Tuning a nanobody against yeast mitochondrial Hsp10

The target is the mitochondrial 10 kDa heat shock protein of Saccharomyces cerevisiae: STLLKSAKSIVPLMDRVLVQRIKAQAKTASGLYLPEKNVEKLNQAEVVAVGPGFTDANGNKVVPQVKVGDQVLIPQFGGSTIKLGNDDEVILFRDAEILAKIAKD

The starting binder is a 123-residue nanobody: DVQLVESGGGLVQPGGSLRLSCAASGFTFSNKFMGWFRQAPGKEREFIGAINRSGLFVFYAVSEWGRFTISRDNSKNTLYLQMNSLRPEDTAVYYCAAVASIDNYGRPEVDYWGQGTLVTVSS

Modelled complex:
């Protein structure tokens, strides 16, 4: 019924990883646009899909190092943003572009 | 203490529908992947699927569950499983779970388990 069911899910190819940005707001009360140095908290994301990897030129299987459910740090810019309607969006990154996993408590 | 309490189980006729609920407490519900499992008599616990923190993405296990829909309401700390077109083979104890991750083989890692609710599909 929703566009996010399995038939409509985005399926990352090769070493790509799909993430959803975590909303940790650091905006002004009036909603004014914040300077770029105040958006650091917007660089956290949750992994929602992981590609199958690829075989490199030497025949080695290379798979993404993150798993669905991991929380990660992503670069402030980059990736391919895909809007899903309303205010929902996801970002497609290559595995190598993800900066870090965030440890759980 | 972490608690996951399932409800909505019971007896239902083949072809019927049932909606299970899972009330969560003792952790930040909106910060966890949540999932459903089931265990039929004499069988191993089977992963049904999991839903991400926002509710936007649902990951169903390899076996197609086109009759089941997972949803969540973060304002009520509640996870749902809508089951349609039920068959006798769906008879099982259904478990709510907080899921830490799903590996490349589709195997979930579970942080917390619920107590389970019995669903019986019988004429």
């Amino acid at each position: 019924s929703t566009l996010l069911k399995s038939a409509k899910s985005i399926v990352p190819l090769m070493d790509r990883v799909l993430v959803q940005r975590i909303k940790a707001q650091a905006k002004t009360a009036s909603g004014l646009y914040l300077p770029e140095k105040n958006v650091e908290k917007l660089n956290q994301a949750e992994v929602v899909a992981v590609g199958p990897g690829f075989t490199d030129a030497n025949g080695n299987k290379v798979v993404p190092q993150v798993k669905v459910g991991d929380q990660v740090l992503i670069p402030q810019f980059g990736g391919s943003t895909i809007k899903l309607g309303n205010d929902d969006e996801v970002i497609l990154f290559r595995d190598a572009e993800i900066l870090a996993k965030i440890a759980k408590d | 203490d972490v608690q996951l309490v399932e409800s909505g189980g019971g007896l239902v006729q083949p072809g019927g529908s049932l909606r299970l609920s899972c009330a969560a407490s003792g952790f930040t519900f909106s910060n966890k992947f949540m999932g459903w499992f089931r265990q039929a008599p004499g069988k191993e616990r089977e992963f049904i699927g999991a839903i991400n923190r926002s509710g936007l993405f649902v990951f169903y296990a390899v076996s197609e569950w086109g009759r089941f829909t997972i949803s969540r309401d973060n304002s009520k700390n509640t996870l749902y499983l809508q089951m349609n077109s039920l068959r006798p083979e769906d008879t099982a104890v259904y478990y709510c779970a907080a899921v830490a991750s799903i590996d490349n083989y589709g195997r979930p890692e579970v942080d917390y388990w619920g107590q389970g609710t019995l669903v019986t599909v019988s004429s």

The site lies mostly on the target's strands, where nonpolar Leu18, Val48, Val68 and Val90 mix with polar Gln20 and charged Glu46 and Lys67. All three of the nanobody's binding loops, CDR1 to CDR3, reach this surface. Residues are numbered sequentially along each chain, with no antibody scheme. All structures and outcomes here come from computation, and none has been measured in an experiment. Each round modifies the current lead, the best design so far, and is judged against it.

1. Q: In CDR1, Lys32 sits near the like charge of target Lys104, while Asn104 in CDR3 grazes target Val50, Val63 and Pro64. What does K32R/N104I do?

A: The pair is predicted to be helpful and is carried forward. Arg32 still faces a positive charge, but Ile104 settles against target Val50 and Val63. Better nonpolar contact is a plausible reason, though neither substitution is tested alone.

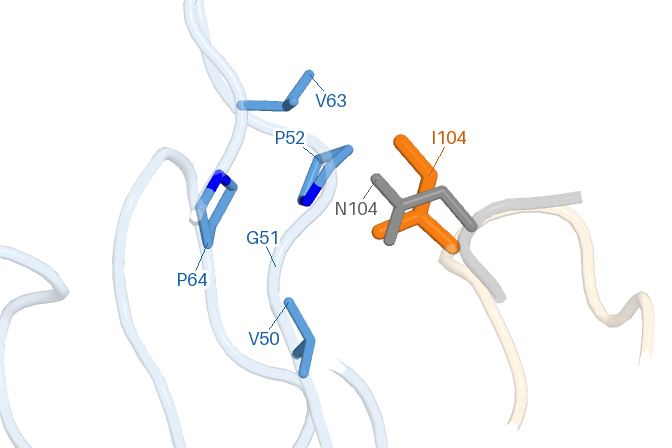
N104I beside target Val50, Val63 and Pro64, with the old side chain gray, the new one orange and target residues blue. The close-ups each come from a single predicted structure, whose polar contacts are dashed; only those that persist from model to model count as bonds in the text.

2. Q: Arg107 in CDR3 has no lasting contact with the target. How does R107N fare?

A: It ranks about the same, so the current lead stays. Asn107 finds no steady partner either, which suggests that this side chain matters little to the interface.

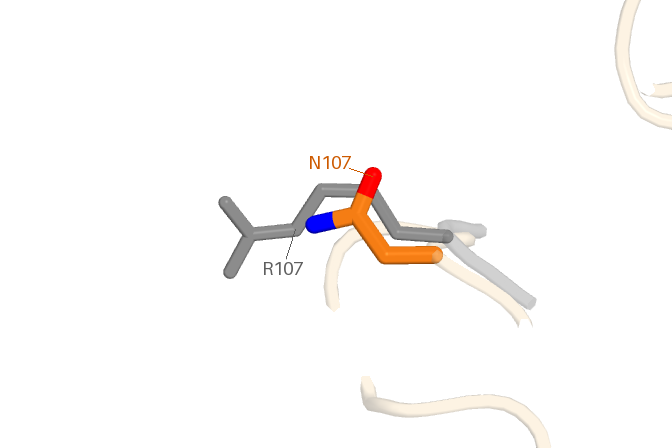
R107N, with no target residue near enough to draw.

3. Q: Phe33 in CDR1 rests against target Glu46, Val68 and Gly69. What happens with the larger ring of F33W?

A: The substitution is predicted to be harmless, but is not adopted. Trp33 hydrogen-bonds to target Glu46 and lies against Val48, Val68 and Gly69. There appears to be room for it, although the added contacts bring no net gain.

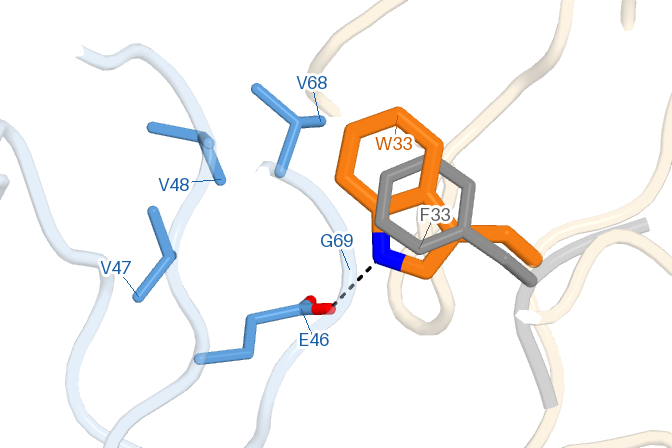
F33W among target Glu46, Val48, Val68 and Gly69.

4. Q: Asn52 in CDR2 hydrogen-bonds to target Gln20 and Glu46, and Ser101 in CDR3 touches target Lys67. What comes of N52F/S101I?

A: It ranks far worse, and the nanobody can no longer be placed reliably. A phenylalanine side chain cannot make asparagine's hydrogen bonds, a likely cost, but the bulkier Ile101 may also contribute.

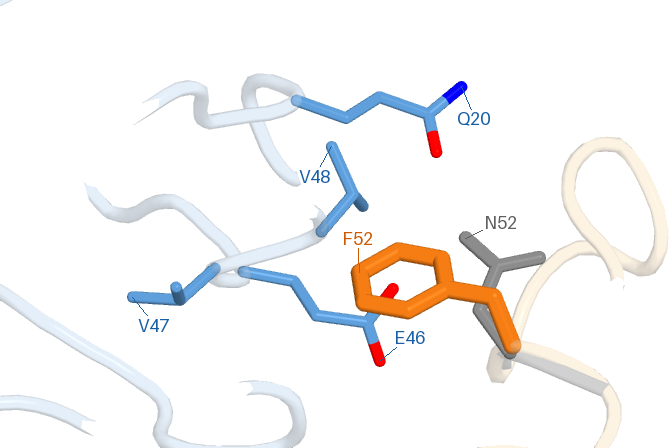
N52F laid onto the earlier design's pose, near target Gln20, Glu46 and Val48.

5. Q: Ile102 in CDR3 leans on target Val68, and their backbones share a hydrogen bond. What is the effect of I102N?

A: This is predicted to diminish binding sharply, leaving no dependable model of the complex. Asparagine offers the same backbone groups, so the nonpolar side chain probably helps hold that bond in position.

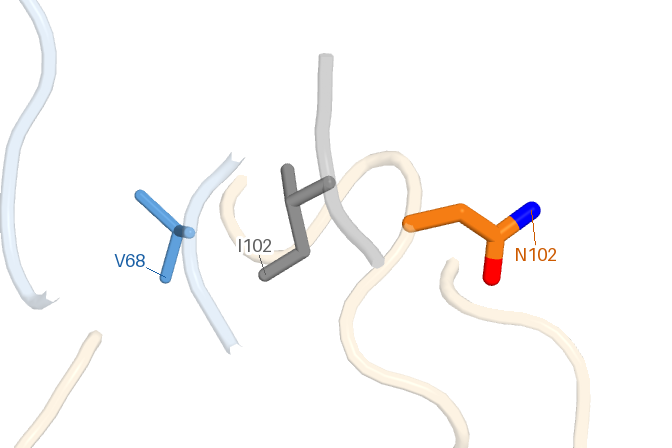
I102N next to target Val68.

6. Q: F33K puts a flexible, positive side chain where the binder's ring meets target Glu46, Val68 and Gly69. How does it compare?

A: It is computed to be strongly unfavorable, and no clear binding arrangement emerges. Lysine could in principle pair with the glutamate, but bringing a charge into this partly nonpolar spot probably costs more than it returns.

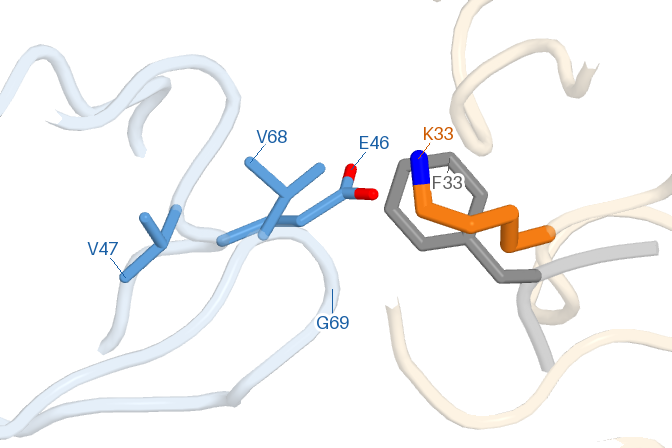
F33K near target Glu46, Val68 and Gly69.

7. Q: In CDR2, Arg53 forms a salt bridge with target Glu46, bonds to the target's Gly69 backbone and touches its Gln71. The binder's Leu56 lies against target Asp88. What does R53N/L56Y bring?

A: The variant ranks far worse, with its position on the target uncertain. Losing the arginine's contacts, fitting in a tyrosine ring, or both could be responsible.

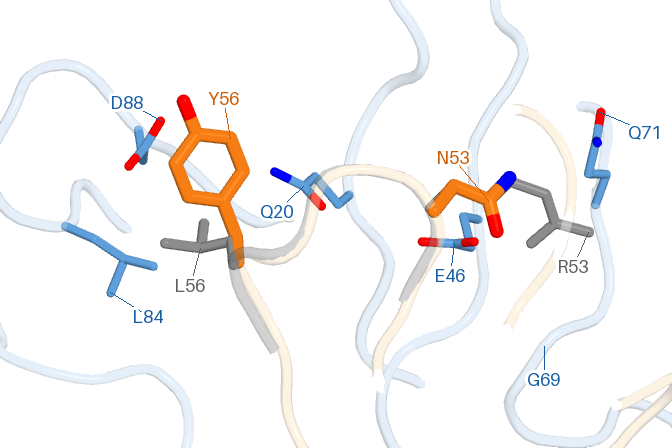
R53N/L56Y laid onto the earlier design's pose, with target Glu46, Gly69, Gln71 and Asp88.

8. Q: R53H replaces that same arginine, the partner of target Glu46, Gly69 and Gln71, with a compact ring. Where does it land?

A: It is predicted to boost binding and joins the current lead. His53 nestles against target Gln20, Ile22 and Glu46. It keeps a backbone hydrogen bond to that glutamate, while its ring bonds to both the glutamate and the backbone of target Arg21. Elsewhere, binder Arg32 now touches target Lys104, and binder Ile104 leaves target Val63. A close, hydrogen-bonded fit seems to outweigh the lost salt bridge.

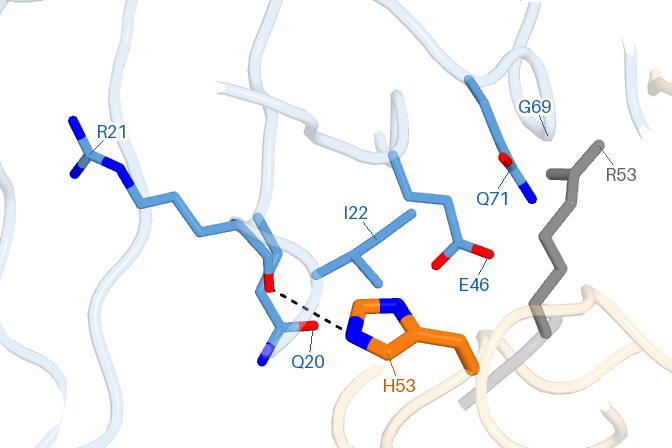
R53H among target Gln20, Arg21, Ile22 and Glu46.

9. Q: The binder's Phe33 covers target Glu46, Val68 and Gly69, and Ser54 in CDR2 hydrogen-bonds to target Gln20. What follows from F33H/S54D?

A: The pair is predicted to be very harmful and yields no trustworthy placement. His33 is more polar than the ring it replaces, and Asp54 may be repelled by target Glu46, but their effects cannot be separated.

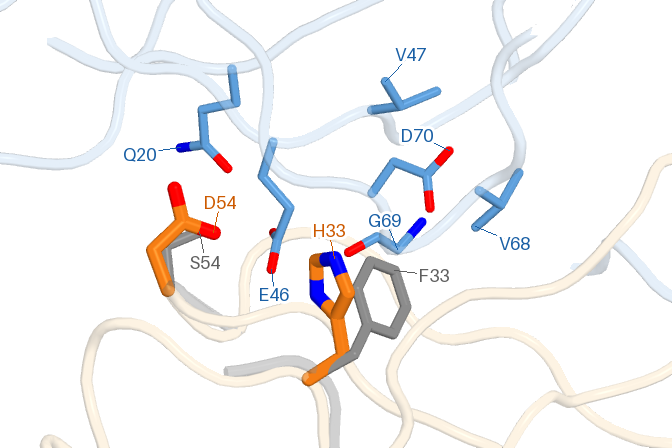
F33H/S54D laid onto the earlier design's pose, near target Gln20, Glu46 and Val68.

10. Q: F33M/D103E changes the same CDR1 ring along with Asp103 in CDR3, which touches target Lys67. What is the result?

A: The ranking is essentially unchanged, and the pair is not kept. Met33 contacts target Val68 and Gly69, Glu103 forms a salt bridge with target Lys67, and binder Phe59 reaches target Val48. The substitutions could each be neutral, or they could cancel.

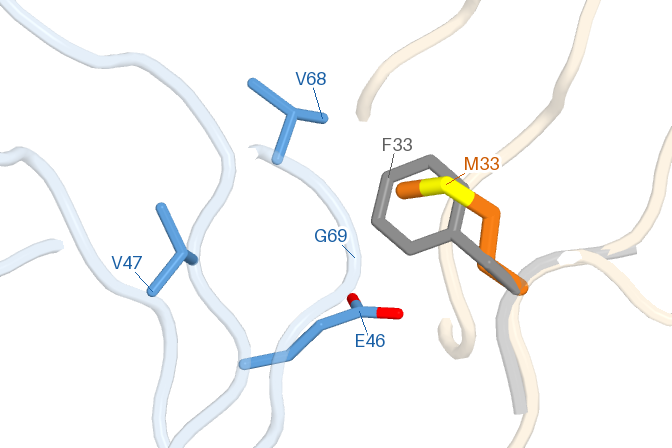
F33M beside target Glu46, Val68 and Gly69.

11. Q: With Phe33 still set against target Glu46, Val68 and Gly69, what does F33R do?

A: It ranks far worse. Arg33 does form a salt bridge with target Glu46 and bonds to the backbone of target Val47, but it gives up the Val68 contact. Binder Arg32 and Ala100 lose target Lys104, which pairs with binder Glu109 instead. As with lysine, charge looks like a poor trade for nonpolar packing.

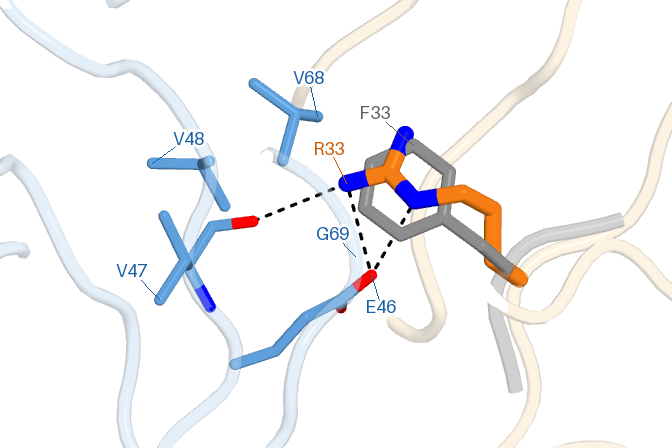
F33R with target Glu46, Val47, Val68 and Gly69.

12. Q: Ala100 in CDR3 hydrogen-bonds through its backbone to target Lys104. How does A100D perform?

A: It is computed to be neutral, and the current lead stands. Asp100 keeps the bond and adds a salt bridge to the lysine, while binder Thr28 bonds to target Asp105. Such contacts at the end of the target chain may be too exposed to water to add much.

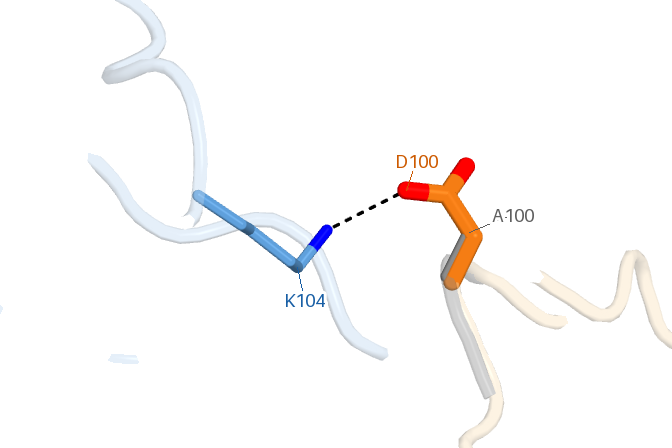
A100D next to target Lys104.

13. Q: Leu56 in CDR2 sits against target Asp88. What happens when L56T makes it smaller and more polar?

A: A large drop in binding is predicted. Thr56 touches target Lys8 and hydrogen-bonds to target Gln20 and Asp88, so the contacts alone do not explain the loss. Leucine's size and nonpolar surface may matter more than these bonds.

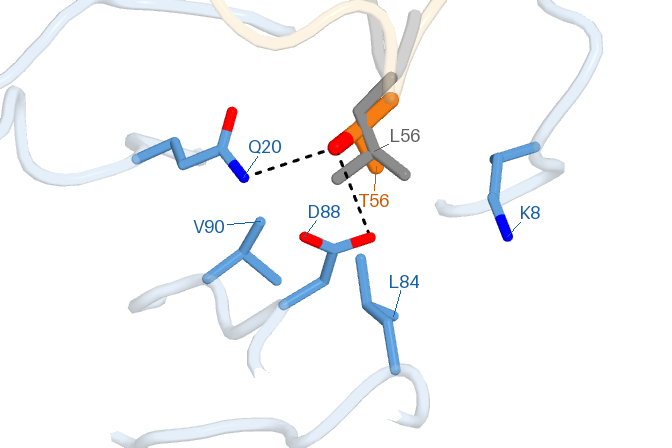
L56T among target Lys8, Gln20, Leu84 and Asp88.

14. Q: The binder's Asn52 bonds to target Gln20 and Glu46, and its His53 engages both of those plus target Arg21 and Ile22. What about N52S/H53R?

A: This ranks worse. Ser52 only brushes the asparagine's partners, and Arg53 recovers its salt bridge but lacks histidine's contacts with target Gln20, Arg21 and Ile22. Undoing round 8 probably accounts for some of the loss, leaving serine's share unclear.

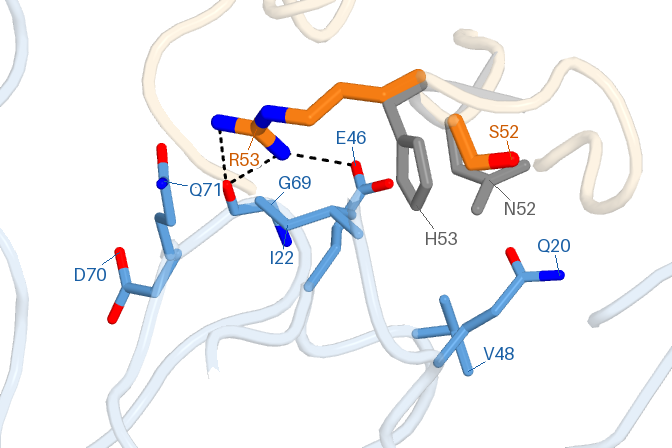
N52S/H53R near target Gln20, Ile22, Glu46 and Gly69.

15. Q: H53R/L56I replaces the same histidine and moves the branch point of binder Leu56, the neighbor of target Asp88. How does this pairing do?

A: It is computed to be highly unfavorable. The nanobody shifts, and Arg53 merely rests on target Glu46 without a salt bridge, while Ile56 still meets target Asp88. Isoleucine's shape may compound the loss of histidine, though it is not tested alone.

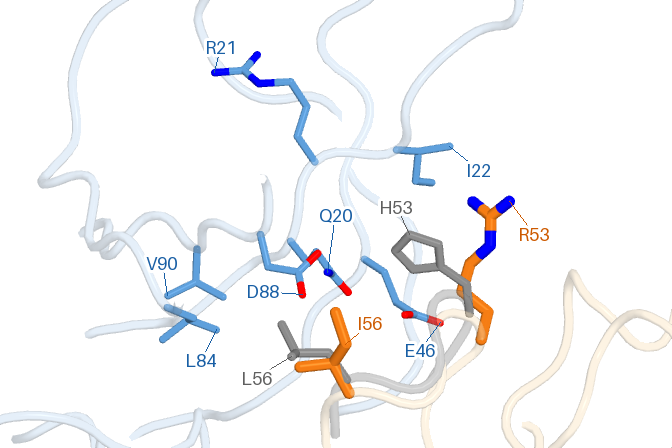
H53R/L56I with target Gln20, Glu46, Leu84 and Asp88.

16. Q: In the current lead, neither Ile104 nor Tyr105 of CDR3 keeps a steady hold on the target. What does I104P/Y105D change?

A: The pair is predicted to be harmless, with no gain to carry forward. Neither new residue makes a lasting contact, which probably explains why such different chemistry is tolerated.

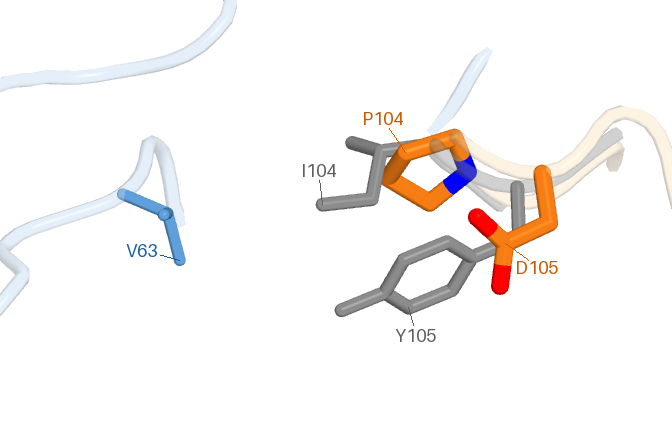
I104P/Y105D near target Val63.

17. Q: The binder's Phe33 still contacts target Glu46, Val68 and Gly69. What does F33M do by itself?

A: It ranks better and becomes the current lead. Met33 keeps target Val68 and Gly69 while letting go of Glu46, and binder Phe59 gains contact with target Val48. A flexible nonpolar chain may let the surfaces settle together. Comparison with round 10 suggests that D103E offsets this benefit despite its salt bridge.

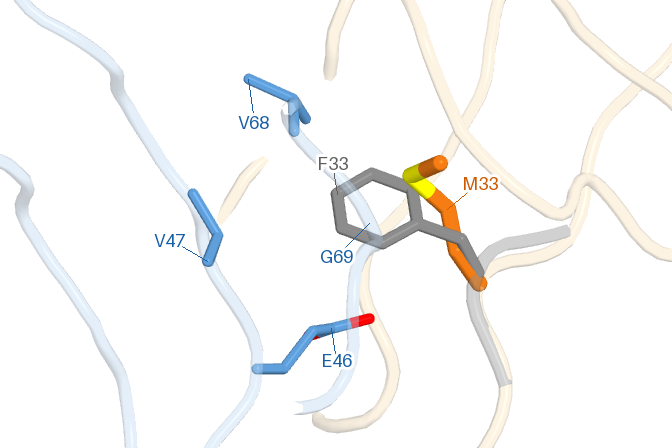
F33M with target Glu46, Val47, Val68 and Gly69.

The best design overall carries K32R/F33M/R53H/N104I and ranks far better than the start, with a confidently predicted interface.

Its sequence is: DVQLVESGGGLVQPGGSLRLSCAASGFTFSNRMMGWFRQAPGKEREFIGAINHSGLFVFYAVSEWGRFTISRDNSKNTLYLQMNSLRPEDTAVYYCAAVASIDIYGRPEVDYWGQGTLVTVSS

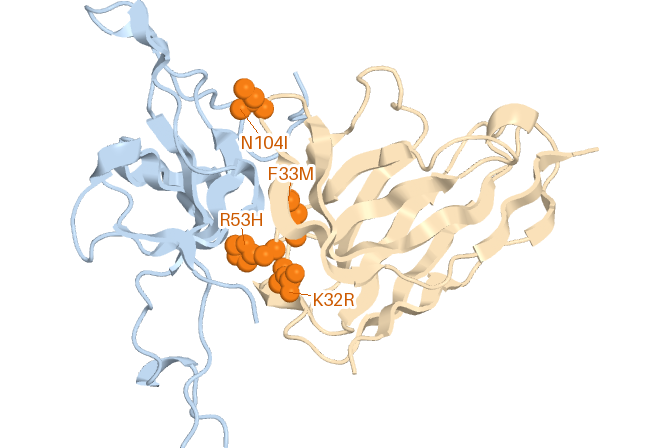
The whole final complex, with the target pale blue, the binder pale orange and side chains that differ from the start as orange spheres.

For this target, the predictions favor a hydrogen-bonding core in CDR2. Asn52, His53 and Ser54 together engage target Gln20 and Glu46, with histidine preferred to arginine at 53. Nonpolar side chains flank that core: Leu56 meets target Leu84 and Asp88, Phe57 covers target Leu18, Val48 and Val90, and Phe59 reaches target Leu3, Val48 and Val68. The two phenylalanines are never varied, so their importance is inferred from contacts alone.

Around target Val68, the predictions favor hydrophobic partners. Methionine does best at binder position 33, with phenylalanine or tryptophan acceptable, and Ile102 supplies both packing and a backbone hydrogen bond. Binder positions 104, 105 and 107 appear tolerant when they lack steady contacts.

The predictions argue against a positive charge at binder position 33 and against small polar replacements at 56 or 102. Pairs of substitutions that disturb Asn52 or Ser54 also fare poorly. Added salt bridges to target Lys67 or Lys104 bring no computed gain, so close fit and well-placed hydrogen bonds appear to count for more here than extra charge pairs.